Designing a minibinder against a DinB family protein

Target, a DinB family protein from Longimicrobium sp.: MFTTQRELHERLTADMAANHERIATLCRPLDARQLEHRPAEGSWSVGEVLEHLLVANELFLAPVAALVQAAPRDPAAPSRPWRPTRLGAFFIRTVERGKPLAAPKALRPQTPRPDVLESYLAFDARFASVLADAADRDWNKLRFAPPLARWVPLRFNVGDGFRFHAGHVRRHLAQIERAVAHL

Starting binder: NKEMKKEYRKKFEKQAIKLKKKLKNSSDSDEKEFIQNQLDIAITLIKQLKSDKPVSKKTLEFFLYQLN

The predicted pose of the binder on its target:
């Protein structure tokens, strides 16, 4: 179903805020040992999930922020329909409903940075700030090359970036909830 | 190089055939749209592999996995 940019912006704003608050509530009480604890062999700790989100999603924040900052205001954009790009639709569907992505070795978490929770919360707040700034820009027109694969002649638009971020965080929020329940 | 591109082109052509078959056998409109998006990505990569334009093995392996 086809939706307007305003409807999507409102939904993403609410979803990102809820995800942010839920991660903060679950994770701030945890000490370093709890953050490092893996609930089972082969599973990721809370710290490792947060580091993964930082590494993977930071690749999208830089081009999205740059495009939003440089774009002219367009007061009519919120009432227009938004559509994902071909590449965006594939990535969004994958994180929202698809099989787990096989993370390339470069995107698998290694050792979480010492301040991983606060780094994540600051990163997520920056993404939310860029979303707020984007309200009156035409997301359909703001396009960027895939991070780490700029040679691919397919593009994301900034709406794809916002949806991917929110969906990817939601997928891993469920993982964090399970890990915390096993503490 | 040209030989690497030929090998990956053949792999993506095989995947495109599989995706076309899945598309014909699908009855759900959302699933059809998703399969069509996968097919469009495969076709785009096949075109790039037929050209002199750059590619990378890491990205090609990623898409082979994700489109399978």

All structures here, and the effect of every sequence change, are computed predictions rather than measurements.

1. Problem: In which direction do the binder replacements N37H, L45F and F62I together shift predicted affinity? Solution: Downward; predicted affinity drops, so the starting design remains the baseline. Originally, binder L45 in helix 2 rests against target W151, binder F62 in helix 3 meets target F91, and binder N37 only grazes the target. The variant cannot be placed reliably, so its contacts are unknown, and no single replacement can be blamed.

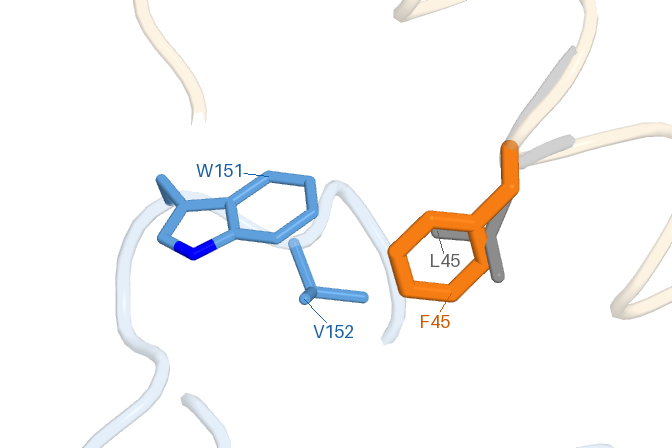
L45F near target W151 and V152, with the variant laid onto the earlier design's pose, the old side chain in gray, the new in orange and target residues in blue. Here and below, any dashes link polar atoms that lie close in one sampled model; the description keeps to bonds found in a majority of the models.

2. Problem: Is the modelled interaction likely to be reinforced by T59L? Solution: No, it is predicted to be undermined, and the baseline stays. Binder T59, in helix 3, lies against A149 and W151 in a target loop. With leucine, the binding arrangement becomes uncertain. Its longer side chain, branching farther from the backbone, may fit poorly here.

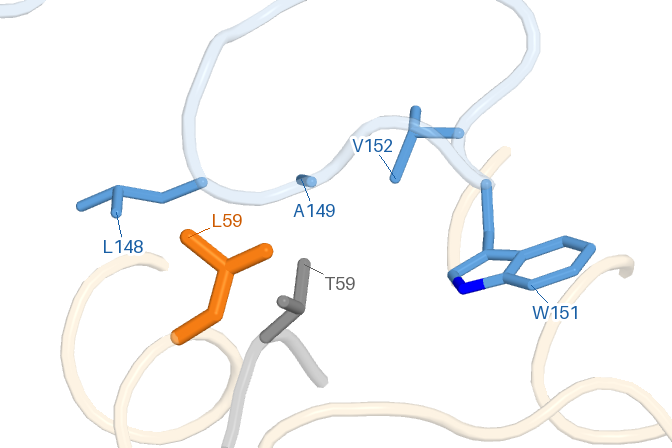
T59L beside target L148, A149, W151 and V152.

3. Problem: If we make I41L, do we lose predicted affinity? Solution: Yes, computed affinity falls sharply, and isoleucine is retained. Binder I41, in helix 2, sits against L87 and F90 on a target helix. The leucine variant gives no dependable complex to inspect. Since the two side chains are equally large and both nonpolar, shape is probably what matters.

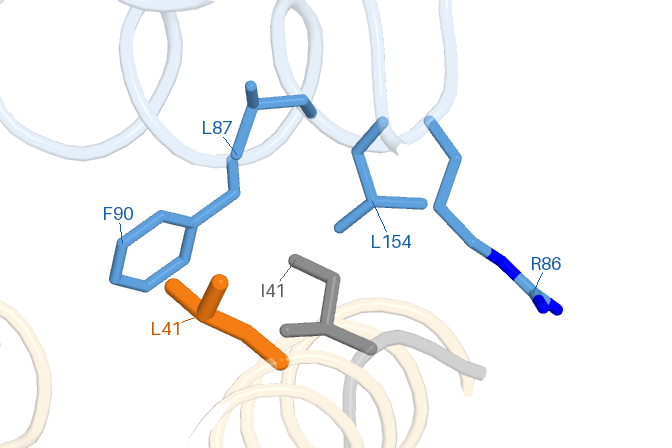
I41L with target R86, L87, F90 and L154.

4. Problem: Does Q48M reduce the binder's predicted affinity? Solution: Yes, modelled affinity decreases, so the replacement is dropped. Binder Q48, in helix 2, touches target W151 and hydrogen-bonds to its backbone. The variant's position on the target is unclear, but a methionine side chain cannot donate a hydrogen bond, which may account for the loss.

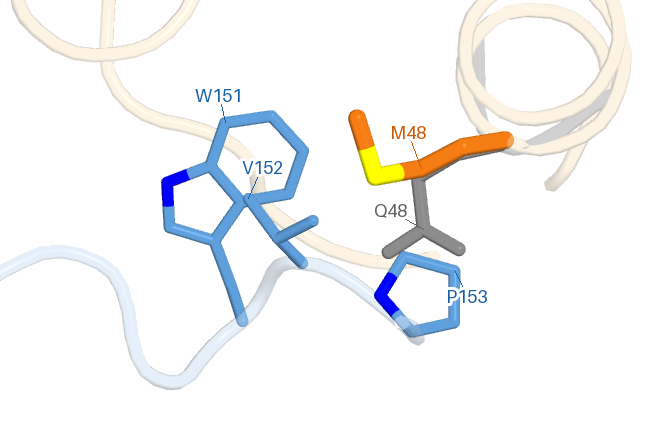
Q48M near target W151, V152 and P153, with the variant laid onto the earlier design's pose.

5. Problem: In which direction does Q38K shift predicted affinity? Solution: Upward; affinity is expected to rise, and this becomes the baseline. Binder residue 38, in helix 2, contacts target F90 both before and after. The differences appear in helix 3, where binder Y65 and Q66 gain hydrogen bonds to the backbones of target P100 and L101, respectively, and Q66 also settles against L101. The benefit may therefore be indirect.

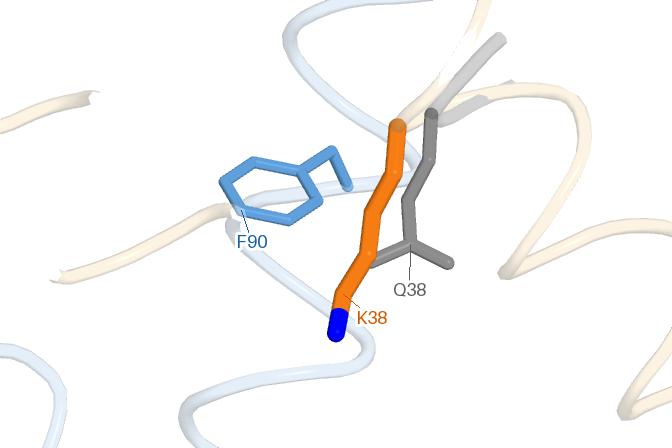
Q38K next to target F90.

6. Problem: Is the modelled interaction likely to be reinforced by K58E? Solution: Yes, it is predicted to be reinforced, and K58E joins the baseline. Binder K58, in helix 3, has no consistent partner, whereas E58 lies against target P104 and hydrogen-bonds to the backbone of target K105. A carboxylate can accept a bond from a backbone NH, which lysine's charged amine cannot. Binder F62 also gains contact with target L101 and A102, and binder F63 with target F91. These gains apparently outweigh losses that include the previous step's new hydrogen bonds.

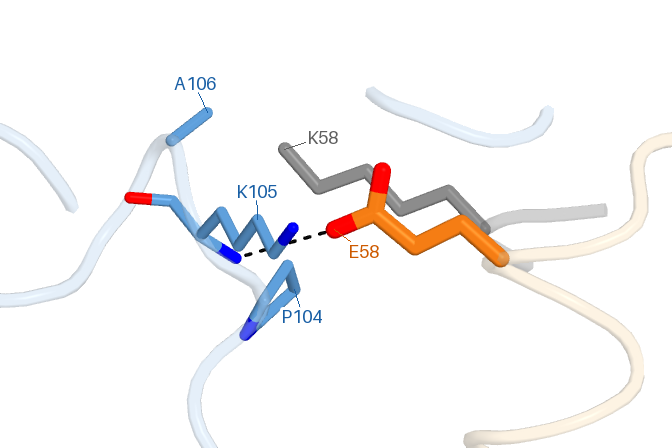
K58E with target P104, K105 and A106.

7. Problem: If we make Q66N, do we lose predicted affinity? Solution: No, computed affinity is about the same, and the baseline keeps glutamine. Binder Q66, in helix 3, touches target F90 and L101 and hydrogen-bonds to the backbone of target P100. The shorter N66 still touches L101 but bonds to the backbone of target A102 instead. Other contacts shift too, yet either amide seems able to hold this loop.

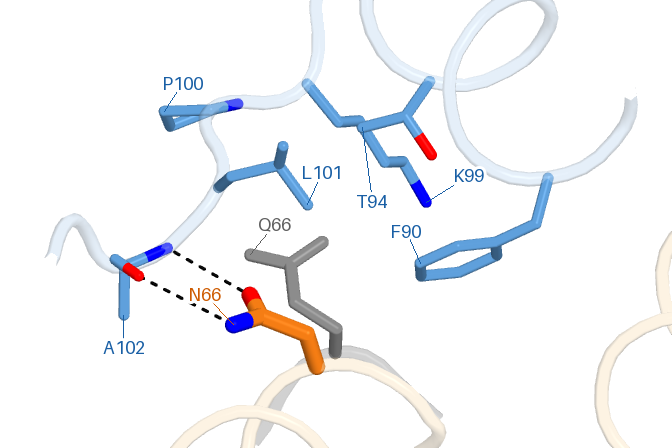
Q66N among target F90, P100, L101 and A102.

8. Problem: Does F62I alone reduce the binder's predicted affinity? Solution: Yes, modelled affinity decreases, and the baseline stands. The ring of binder F62 spans target F91, in a helix, and target L101 and A102, in a loop. Isoleucine reaches only the loop, at A102 and P104, and binder F63 also loses target F91. Weaker coverage of that aromatic residue is a plausible cost.

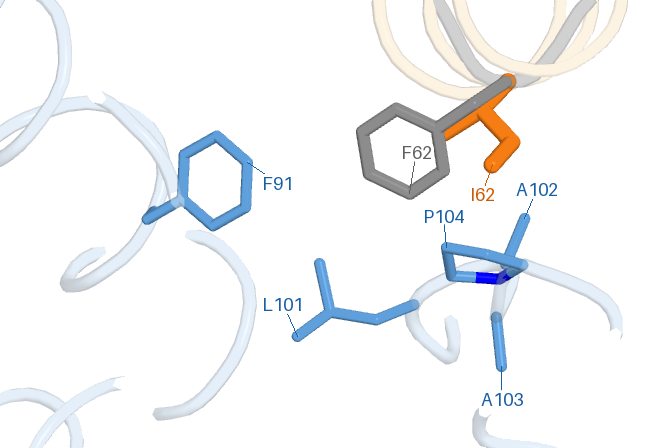
F62I with target F91, L101, A102 and P104.

9. Problem: In which direction does Q66V shift predicted affinity? Solution: Downward; predicted affinity drops steeply, so glutamine stays. Binder V66 keeps target F90 but gives up target L101 and the hydrogen bond to target P100. Binder E58 also loses its hold on target P104 and K105. Unlike glutamine and asparagine, valine has no polar side-chain group, which suggests that bonding to the loop's backbone matters here.

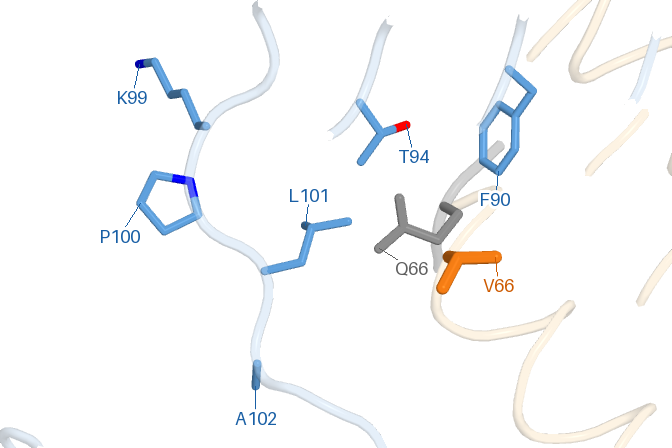
Q66V among target F90, P100, L101 and A102.

10. Problem: Is the modelled interaction likely to be reinforced by F63L? Solution: No, it is predicted to weaken, and the baseline is unchanged. Binder F63, in helix 3, presses against target L87 and F91. Leucine reaches neither and only brushes target V152. The larger ring probably fills this hydrophobic space more completely.

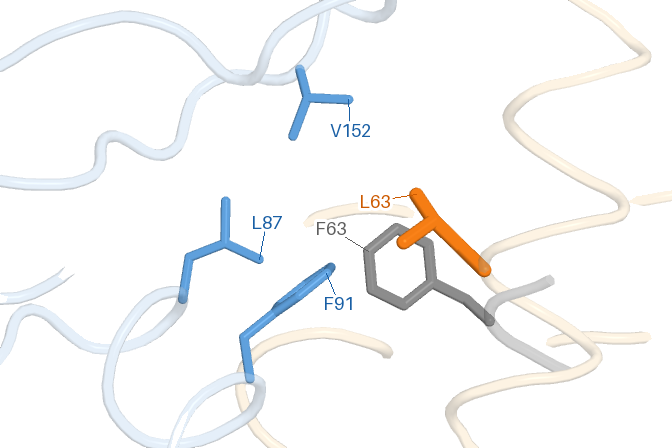
F63L with target L87, F91 and V152.

11. Problem: If we make F62V, do we lose predicted affinity? Solution: Yes, computed affinity falls, and phenylalanine remains. Binder V62 loses the ring's contacts with target F91 and L101 and merely skims target A102 and P104. As in step 8, binder F63 also parts from target F91. Valine appears too small to bridge the target's helix and loop.

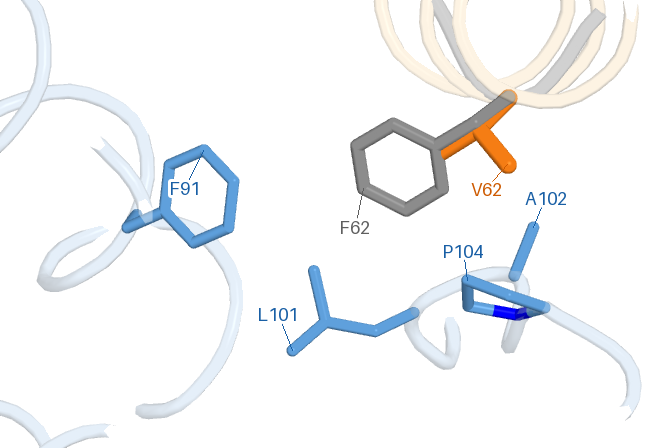
F62V with target F91, L101, A102 and P104.

12. Problem: Does D40F reduce the binder's predicted affinity? Solution: No, modelled affinity increases, and D40F enters the baseline. Binder D40, in helix 2, forms a salt bridge with target R86. Phenylalanine gives up that charge pairing but still lies against R86 and also reaches target L154. Meanwhile, binder N37 gains a hydrogen bond to R86, and binder I41 contacts target L87. The added nonpolar contact and new bond seem worth more than the salt bridge.

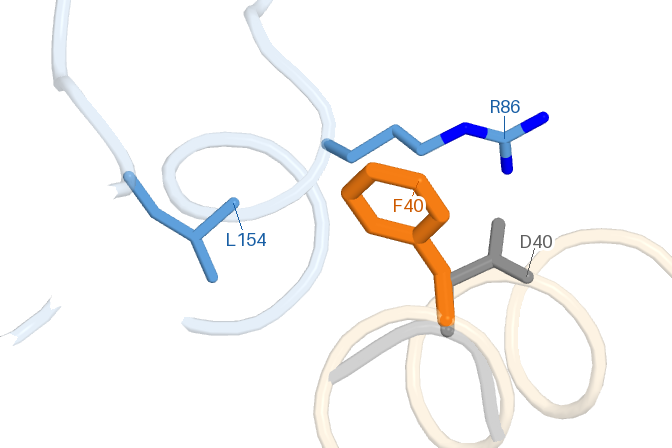
D40F with target R86 and L154.

13. Problem: In which direction do Q36S, Q48R and T59I together shift predicted affinity? Solution: Upward; affinity is expected to rise, and all three are carried into the baseline. In helix 2, binder Q36 hardly reaches target R86, while S36 hydrogen-bonds to it through both side chain and backbone. Binder R48, a hydrogen-bond donor, preserves glutamine's contact with target W151 and the bond to its backbone. Binder I59 keeps target A149 and W151, perhaps because it branches close to the backbone, like threonine and unlike leucine. The new bonds are suggestive, but no replacement can be credited individually.

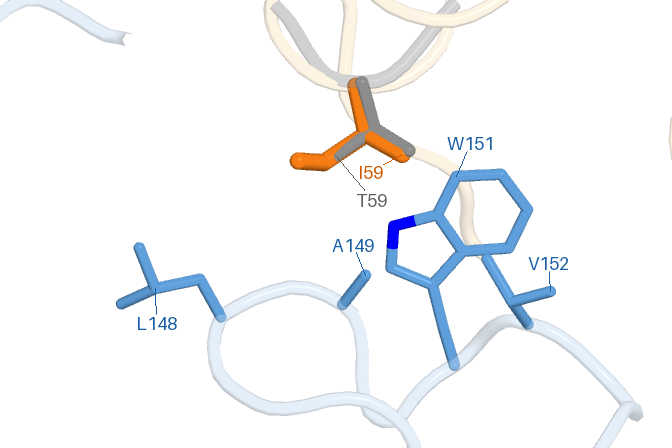
T59I beside target L148, A149, W151 and V152.

14. Problem: Is the modelled interaction likely to be reinforced by F62I on this baseline? Solution: No, it is predicted to be left about as is, and phenylalanine is kept. Binder I62 trades target F91 and L101 for A103 and P104 while retaining A102. This time binder F63 stays on target F91, which may explain why a replacement that is costly in step 8 is tolerated here.

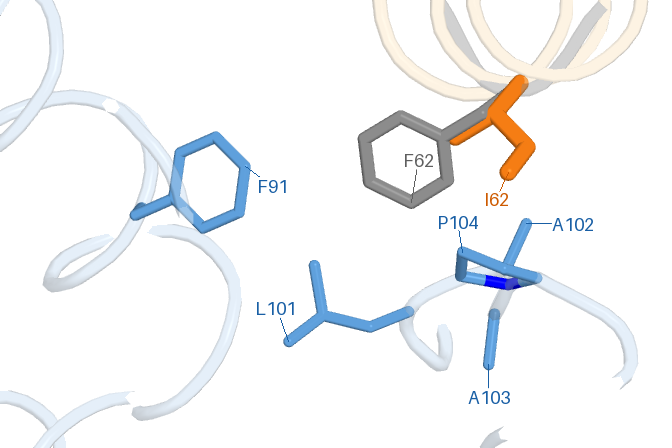
F62I with target F91, L101, A102, A103 and P104.

15. Problem: If we make F40A, do we lose predicted affinity? Solution: Yes, computed affinity falls, and the baseline holds. Binder A40 still touches target R86 but no longer reaches target L154. Hydrogen bonds also vanish between the binder's S36 backbone and target R86, and between binder R48 and target W151. Together with step 12, this suggests that the ring's bulk contributes in its own right.

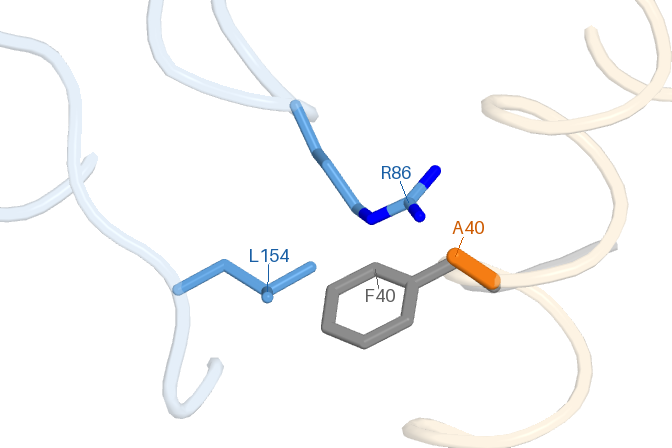
F40A with target R86 and L154.

16. Problem: Do F34L, N37H and Y65N together reduce the binder's predicted affinity? Solution: Yes, modelled affinity decreases greatly, and none is kept. In helix 2, binder L34 retains target R93 but loses target F90, while binder H37 still hydrogen-bonds to target R86. In helix 3, binder N65 keeps its backbone bond to target K99 but lacks tyrosine's packing against target K99 and A102. The salt bridge from binder E31 to target R93 also goes. Removing the aromatic rings may be costly, though this step cannot separate the three effects.

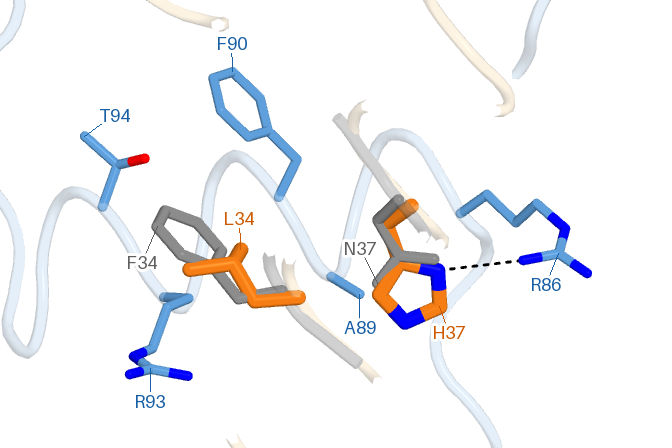
N37H and F34L with target R86, A89, F90 and R93.

17. Problem: In which direction does N37F shift predicted affinity? Solution: Downward; predicted affinity drops sharply, and asparagine stays. Binder F37 touches target R86, L87, F90 and L154, but cannot make asparagine's hydrogen bond to R86. Binder S36 loses its backbone bond to that arginine, and binder D30 loses its salt bridges with target R93 and R97. Despite gains such as a salt bridge from binder E33 to target R86, the ring seems to disrupt a more valuable polar network.

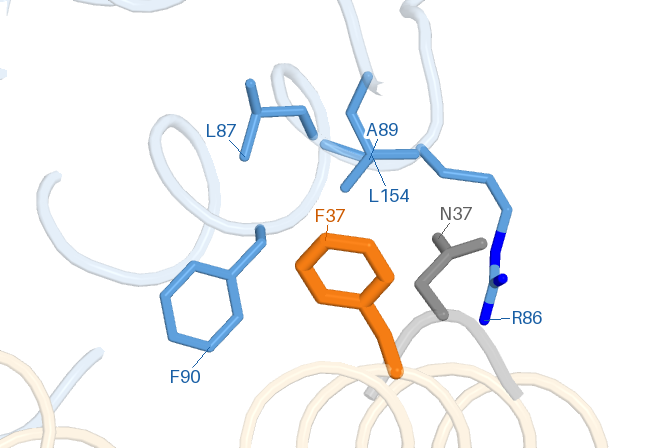
N37F with target R86, L87, F90 and L154.

The best design overall comes from step 13. It carries Q36S, Q38K, D40F, Q48R, K58E and T59I, has a confidently modelled interface, and is predicted to bind far better than the start.

Final binder: NKEMKKEYRKKFEKQAIKLKKKLKNSSDSDEKEFISNKLFIAITLIKRLKSDKPVSKEILEFFLYQLN

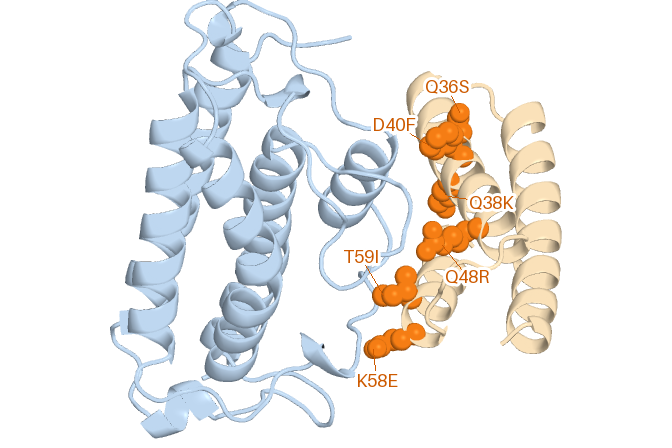
The whole final complex, with the target in pale blue, the binder in pale orange and side chains that differ from the start as orange spheres.

The predictions favor a binder whose helices 2 and 3 cover the target's hydrophobic L87, F90, F91, W151 and L154 with well-fitted side chains. On the binder, that means isoleucine at 41 and phenylalanine at 40 and 63. Phenylalanine is also the safest choice at 62, where tolerance of isoleucine depends on the surrounding sequence, and threonine or isoleucine suits 59. Binder F34 and Y65 look worth keeping, although they are replaced only as part of a group.

Around this core, the predictions favor polar partners for the target's loop backbones: glutamine or arginine at binder position 48, glutamate at 58 and an amide at 66. Binder S36 and N37 hydrogen-bond to target R86, binder D30 and E31 pair with target R93, and D30 also reaches target R97. Lysine is preferred to glutamine at binder position 38, though its own contacts do not show why. The predictions disfavor leucine at binder positions 41, 59 and 63, small side chains at 40 and 62, and nonpolar replacements that remove the hydrogen bonds at 37, 48 and 66, even when the new side chain touches more of the target.